# Editing a nanobody against a DUF86 protein

The target was a DUF86 domain-containing protein from Planctomycetota. Its site was a mostly helical surface with charged, polar and nonpolar side chains.

Target sequence: MPREGSPDRDRIRVQHMLDAARDVMGFVSERTRADLDSDAMLVRAVSHAILEIGEAAARTTDAGRARASHLPWGQIVGMRNVLVHVYWAVDRDRLWRTATEDVPVLVSLLEDATRDWPLEESGPSE

Starting nanobody: QVQLQESGGGLVQAGGSLRLSCAASGSIISTGSMTWYRQAPGKQREWVATMYRSGSTEYASSVEGRFTLSRDNAKNTVYLQMNSLKPEDTAVYYCNLQRLFQEYWGQGTQVTVSS

Folding the sequences together gives this model.
């Protein structure tokens, strides 16, 4: 069986997903779709944060995904694929809709998942 | 599986009107954002207008004031009312739904505006 990371780090990966998703919301706050055509730094910042969300999700093990089973894991991992051709105008429409429509829903889902899964697992065994 | 079907295209004289419809299978139109794109032969696909989940709308500058989006959630359909049509609006019009990082496309409907 492949060893793809440690389950005890899965909660940290989920926290990284939440932090990056909140960054996306901050980057597009008070912005418009047209800003993606004139602000290359905004495009790169939003794209990088989306990549971070997808990469953290891809590294979350099956045990972590089962612990936060209401998240749409396959879709979150696949969101990295929206970044192909992100510098073309059509793909910027997809980037904008991802950042302004889908990411806020994901933030709500991640906040619920982390509320039910505290960081301090204490581990006193048993 | 979600399927989108456009209708309402056709031939119209400049200055005329058409209403395009995009109907989705299932009750999903209000759960994502709906976008109309258009593509004329030999040209890149062009964004036309988007209706967000909230119902708010945004339009390309080339169509603002002439095109209007509306939504009928009971019929699971989004409409694009196209007024004051110009020959430059001639294209295949596609609807697109984006929901939870997934995209769904219709097959397109032809709009032809003659002078």
């Amino acid at each position: 069986m492949p060893r793809e990371g440690s389950p005890d780090r899965d909660r940290i990966r989920v926290q990284h997903m939440l932090d990056a998703a909140r960054d996306v919301m901050g980057f597009v706050s008070e912005r418009t779709r047209a800003d993606l055509d004139s602000d290359a730094m905004l495009v790169r910042a939003v794209s990088h944060a989306i990549l971070e969300i997808g990469e953290a999700a891809a590294r979350t093990t099956d045990a972590g995904r089962a612990r936060a089973s209401h998240l749409p894991w396959g879709q979150i991992v696949g969101m990295r694929n929206v970044l192909v051709h992100v510098y073309w105008a059509v793909d910027r429409d997809r980037l904008w809709r991802t950042a302004t429509e889908d990411v806020p829903v994901l933030v709500s889902l991640l906040e619920d998942a982390t509320r039910d899964w505290p960081l301090e697992e204490s581990g006193p065994s048993e | 599986q979600v399927q989108l079907q456009e209708s309402g295209g056709g031939l119209v004289q400049a200055g005329g009107s058409l209403r395009l419809s995009c109907a989705a299978s299932g009750s999903i139109i209000s759960t994502g954002s709906m976008t109309w794109y258009r593509q004329a032969p030999g040209k890149q696909r062009e964004w036309v207008a988007t209706m967000y989940r909230s119902g708010s709308t945004e339009y390309a500058s080339s169509v603002e004031g002439r095109f209007t989006l509306s939504r009928d959630n009971a019929k699971n359909t989004v409409y694009l009312q196209m007024n004051s049509l110009k020959p430059e609006d001639t294209a295949v019009y596609y609807c697109n739904l984006q929901r939870l990082f997934q995209e769904y496309w219709g097959q397109g409907t032809q709009v032809t505006v003659s002078s």

Residues were numbered sequentially along each chain, not by an antibody scheme. Every structure and effect on binding came from computation rather than experiment.

## Round 1: F101->S

Predicted binding for the F101->S variant was weaker than for the parent, here the starting design. The edit removed an aromatic ring from CDR3, but neither design could be placed reliably on the target, so contacts offered no explanation.

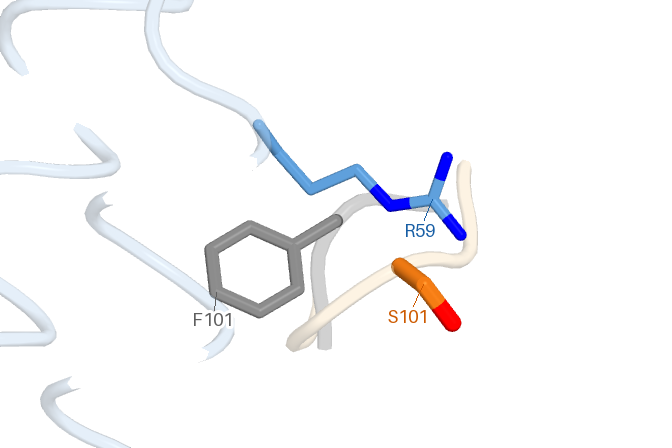
F101->S with target R59, showing the old side chain in gray, the new in orange and the target in blue. Only one of the repeated predictions is pictured each time, with dashes for its possible hydrogen bonds; the text follows the consensus of the predictions, so the two can differ.

## Round 2: E58->D

With E58->D in CDR2, predicted affinity rose, and the variant became the parent. A credible pose emerged, with binder D58 resting against target R33. Aspartate kept the negative charge on a shorter side chain, which may have fitted better beside the arginine.

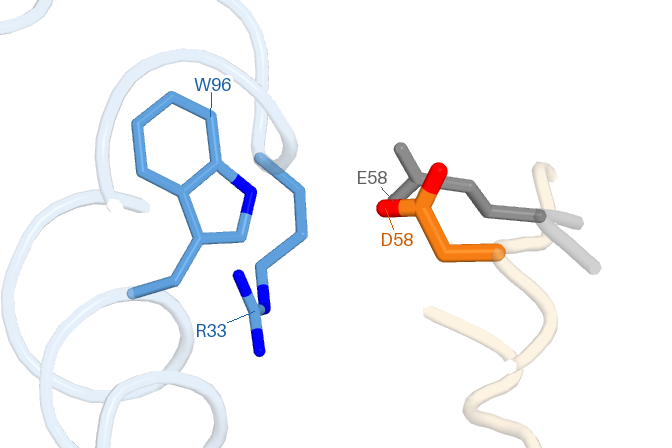
E58->D with target R33 and W96.

## Round 3: F101->N

In the F101->N variant, the modelled interaction was weakened. Binder F101 had nestled among target Q75, M79, T98, D102 and L106, its backbone hydrogen-bonded to D102. The asparagine only grazed target R59, in a different pose. A small polar amide probably could not replace the ring against methionine and leucine.

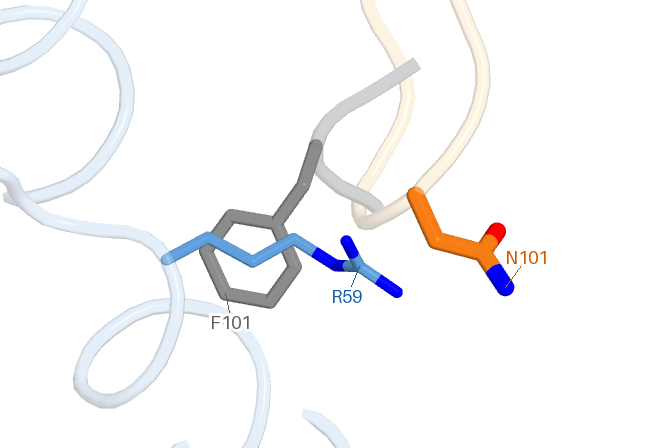
F101->N with target R59.

## Round 4: R99->L/F101->Y

The R99->L/F101->Y variant was predicted to perform far worse than the parent. No reliable pose remained. In CDR3, leucine removed a positive charge near target D102, while tyrosine added a hydroxyl to the closely surrounded ring. Either edit could have been responsible.

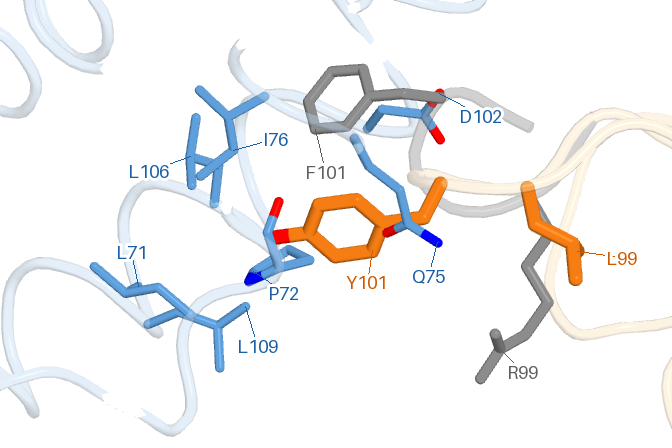
R99->L/F101->Y with target P72, Q75, D102 and L106.

## Round 5: G32->N/Y52->F

Computed binding strength for G32->N/Y52->F was far below the parent's. G32 in CDR1 had brushed target E101, and Y52 in CDR2 had lain against target W96 and E101. The variant had no dependable placement, perhaps through crowding where glycine had been or loss of the tyrosine hydroxyl.

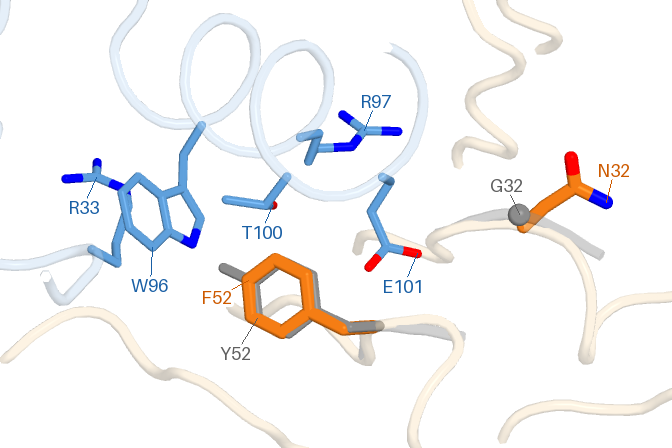
G32->N/Y52->F with target W96, R97 and E101.

## Round 6: L97->T/F101->H

For L97->T/F101->H, expected affinity fell sharply. The pose became uncertain. Binder L97 in CDR3 had only skimmed target R97, so placing a more polar ring beside target M79 and L106 seemed the likelier cause, although the edits were not separated.

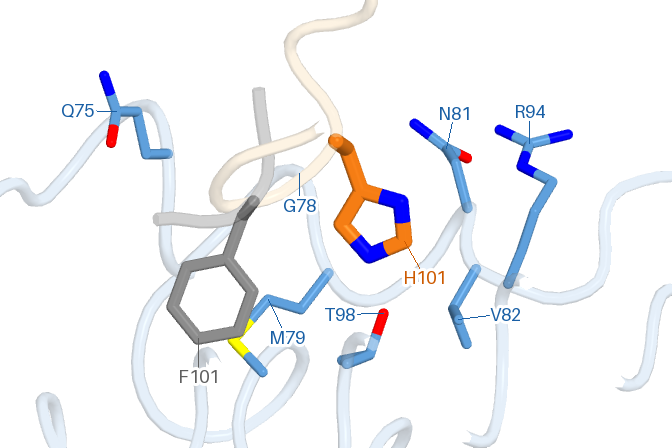
F101->H with target Q75, M79, R94 and T98.

## Round 7: S33->E/F101->V

With S33->E/F101->V, the predicted interaction was greatly weakened. S33 in CDR1 had hydrogen-bonded to target R97, but the variant found no convincing pose. Glutamate may have been too long despite its complementary charge, or valine too short to fill the ring's space.

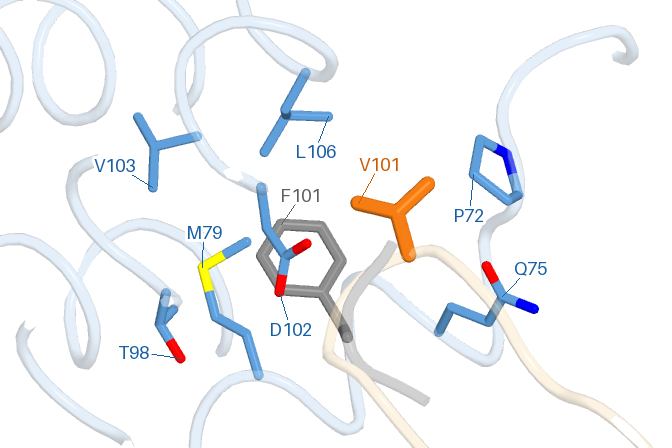
F101->V with target M79, T98, D102 and L106.

## Round 8: F101->T/Q102->S

The F101->T/Q102->S variant fared far worse than the parent in the prediction. Both CDR3 residues had touched target Q75, and both replacements were small and polar. Reduced packing could explain why the binder was no longer placed with confidence.

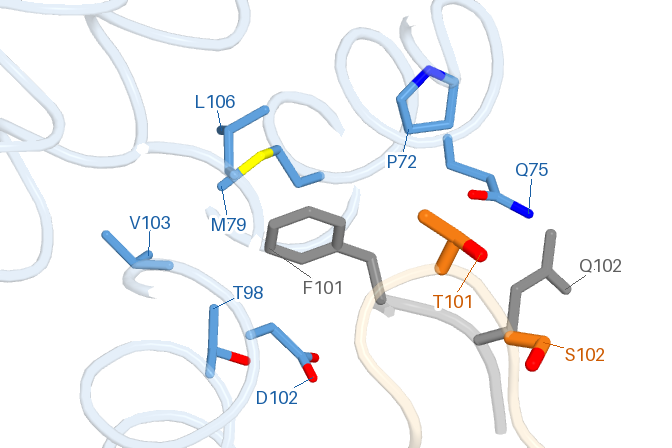
F101->T/Q102->S with target Q75, M79 and D102.

## Round 9: S33->T

Predicted binding for S33->T was far weaker than for the parent. The serine had sat against target R97 and hydrogen-bonded to it. Threonine retained a hydroxyl, yet no trustworthy pose survived, suggesting that this CDR1 position had little room for even an extra methyl group.

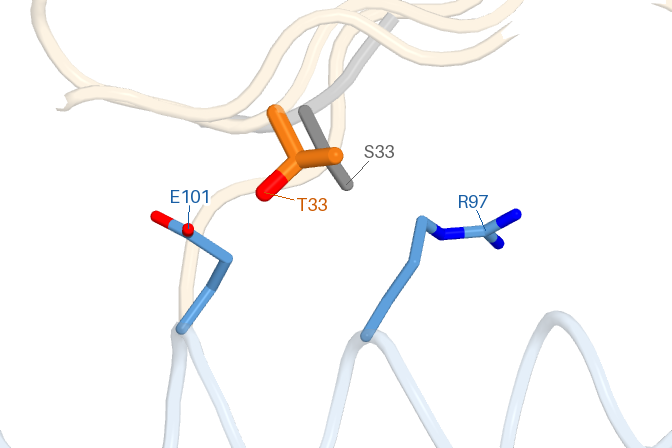
S33->T with target R97 and E101.

## Round 10: S54->D/L97->K

For S54->D/L97->K, computed affinity rose, and both edits were carried forward. Position 54 in CDR2 made no persistent target contact before or after, and binder K97 lost the leucine's faint contact with target R97.

Elsewhere, binder Q98 and the F101 backbone gained hydrogen bonds to target R94, while binder S33 lost its bond to target R97. The benefit thus appeared indirect and could not be assigned to either edit.

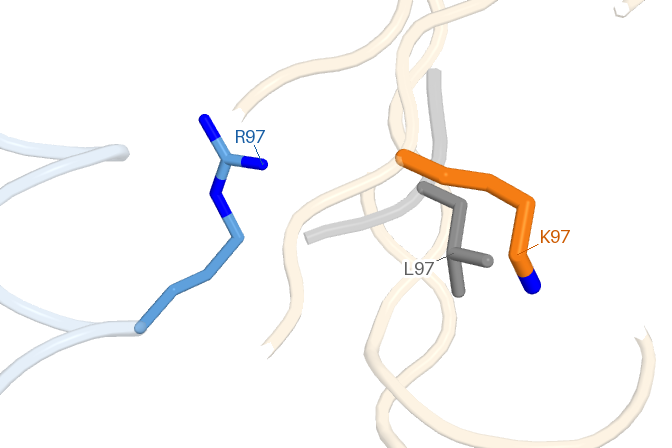
L97->K with target R97.

## Round 11: Q102->L

In the Q102->L variant, the modelled interaction was roughly preserved, and the parent was retained. Leucine leaned on target Q75, which the glutamine had by now scarcely reached. Target Q75 also gained a hydrogen bond to the backbone of binder L100 but lost its packing with binder F101, so the changes may have cancelled.

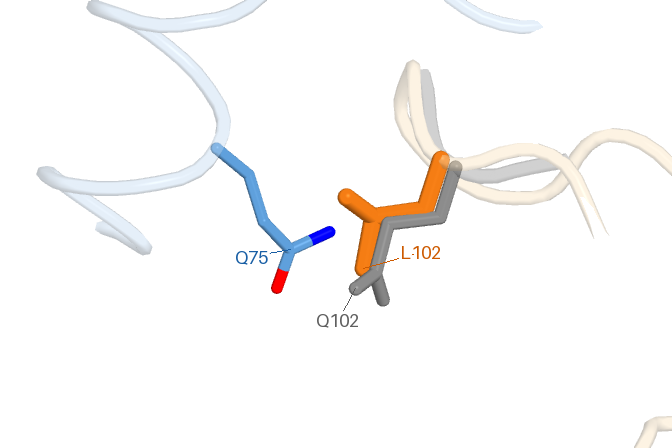
Q102->L with target Q75.

## Round 12: L100->I/F101->W

The L100->I/F101->W variant was predicted to do far worse than the parent. In CDR3, isoleucine lost the leucine's packing against target V105 and its backbone hydrogen bond to target D102. Tryptophan reached target P72 but lost contact with T98 and the backbone bonds to R94 and D102.

Binder Q98 also lost its bonds to target R94 and T98, and binder T50 its packing with target R97. The bulkier ring, the branch nearer the backbone, or both may have displaced the loop.

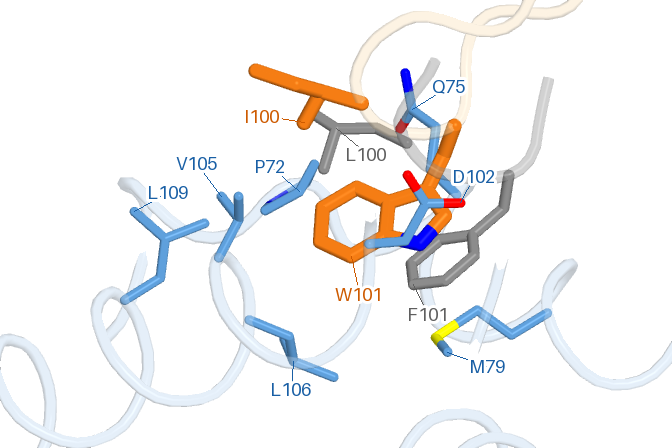
L100->I/F101->W with target P72, M79, D102 and V105.

## Round 13: S33->H/Q98->F

Expected binding strength for S33->H/Q98->F was much lower than for the parent. Binder S33 had been hydrogen-bonded to target E101, and Q98 in CDR3 to target R94, T98 and D102. The variant lacked a reliable pose, plausibly because phenylalanine could not make those bonds or histidine was too large.

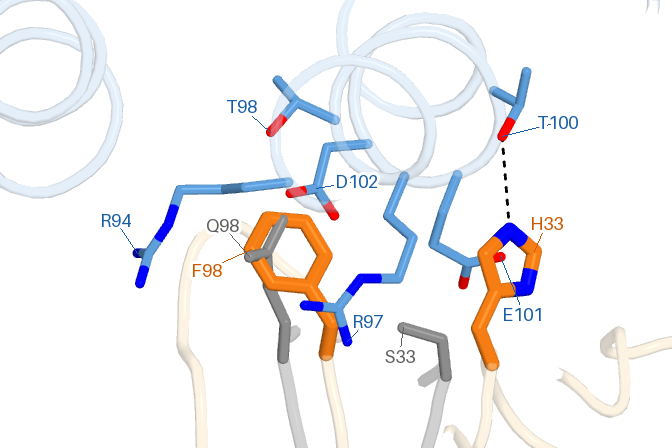
S33->H/Q98->F with target R94, T98, E101 and D102.

## Round 14: L100->V/F101->Y

For L100->V/F101->Y, predicted affinity dropped steeply. The binder's placement became doubtful, as in the earlier variant with this tyrosine. The hydroxyl may have been unwelcome near target M79 and L106, though the shorter valine could also have failed to reach target V105.

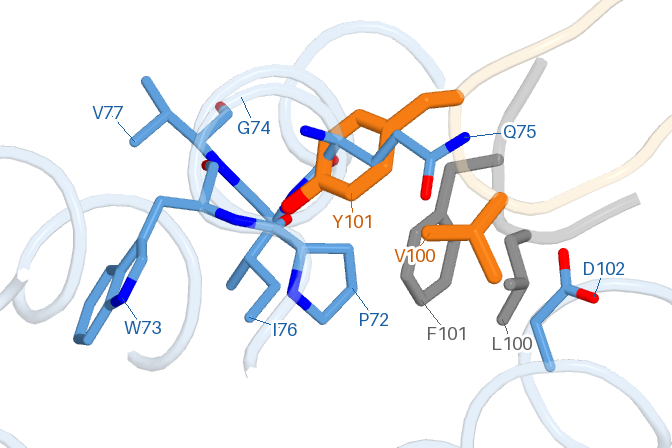
L100->V/F101->Y with target P72, Q75, I76 and D102.

## Round 15: N96->H/F101->L

With N96->H/F101->L, the computed interaction was severely weakened. N96 in CDR3 had hydrogen-bonded to target R97, which histidine merely brushed. Leucine stayed against target Q75, M79 and D102 but lost T98, L106 and the backbone bond to R94, suggesting that it filled the space incompletely.

Binder Q98 traded its bond to target R94 for one to R97, and binder Y52 gained one to target W96, evidently without compensating.

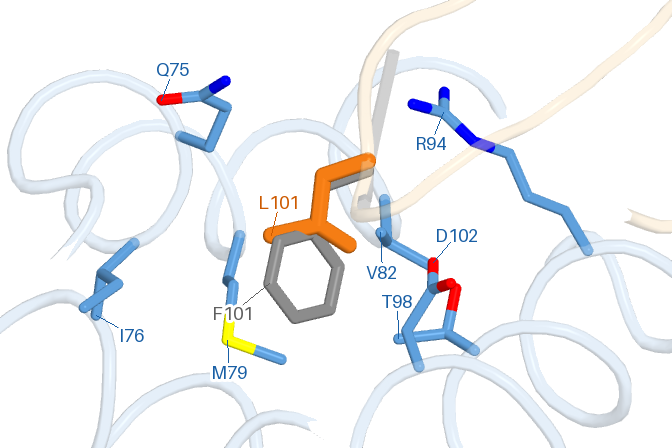
F101->L with target Q75, M79, T98 and D102.

## Round 16: I28->T/R99->K

The I28->T/R99->K variant was predicted to outperform the parent and replaced it. Position 28 in CDR1 had no lasting target contact in either form, and lysine, like arginine, only grazed target D102.

Binder Q98 gained a hydrogen bond to target R97, and binder L100 reached target P72. Binder T50 and F101 lost their packing with target R97 and Q75, respectively. CDR3 may have settled differently, but the contacts did not show which edit helped.

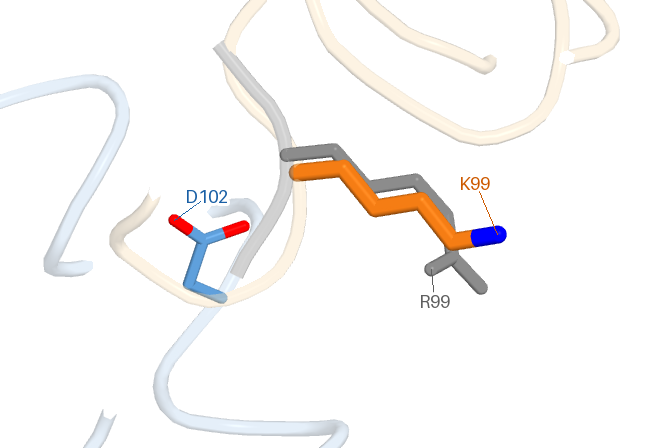
R99->K with target D102.

## Round 17: S33->D/D58->Q

Modelled binding for S33->D/D58->Q was far weaker than for the parent. Binder S33 had rested on target R97 and binder D58 on target R33, but the variant had no well-defined pose. Aspartate may have crowded the serine's space, while glutamine removed a charge and restored the length of the original glutamate.

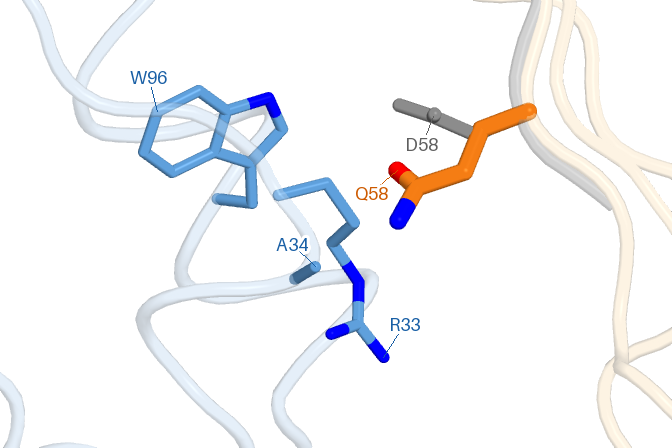
D58->Q with target R33, A34 and W96.

## The combined edits: I28->T/S54->D/E58->D/L97->K/R99->K

The best design came from round 16. It was predicted to bind far better than the starting nanobody, although confidence in its interface was only moderate.

Final sequence: QVQLQESGGGLVQAGGSLRLSCAASGSTISTGSMTWYRQAPGKQREWVATMYRDGSTDYASSVEGRFTLSRDNAKNTVYLQMNSLKPEDTAVYYCNKQKLFQEYWGQGTQVTVSS

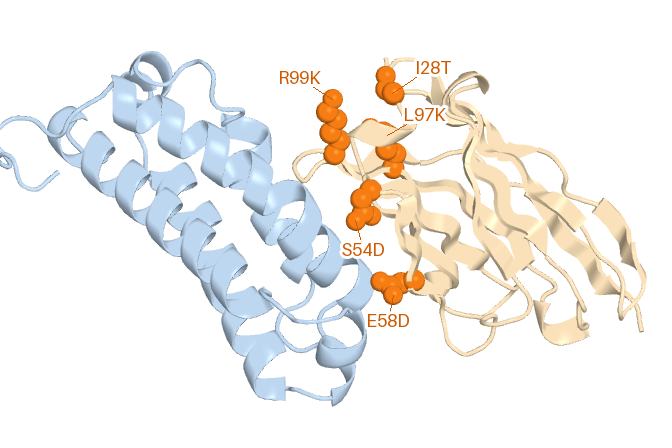
The final complex, with the target in pale blue, the binder in pale orange and the edited side chains as orange spheres.

The predictions favored a CDR3 with a nonpolar pair: L100 against target P72 and V105, and F101 against target M79, T98, D102 and L106, both with backbone bonds to D102. Polar side chains flanked them. Binder Q98 hydrogen-bonded to target R94, R97, T98 and D102, binder N96 bonded to target R97, and binder E103 formed salt bridges with both arginines.

Outside CDR3, the models favored a small serine at binder position 33 and a short, acidic aspartate at 58. Binder Y52 covered target W96, R97 and E101, binder R53 formed a salt bridge with target E101, and framework Y37 and W47 met target D93. Binder Y37, W47, R53 and E103 were never varied.

The predictions argued against enlarging binder S33 or replacing F101. Edits at binder Y52, N96, Q98 and L100 also fared poorly, though always alongside another edit. Overall, they favored leaving these central contacts intact, keeping aspartate beside target R33, and editing positions with little direct contact.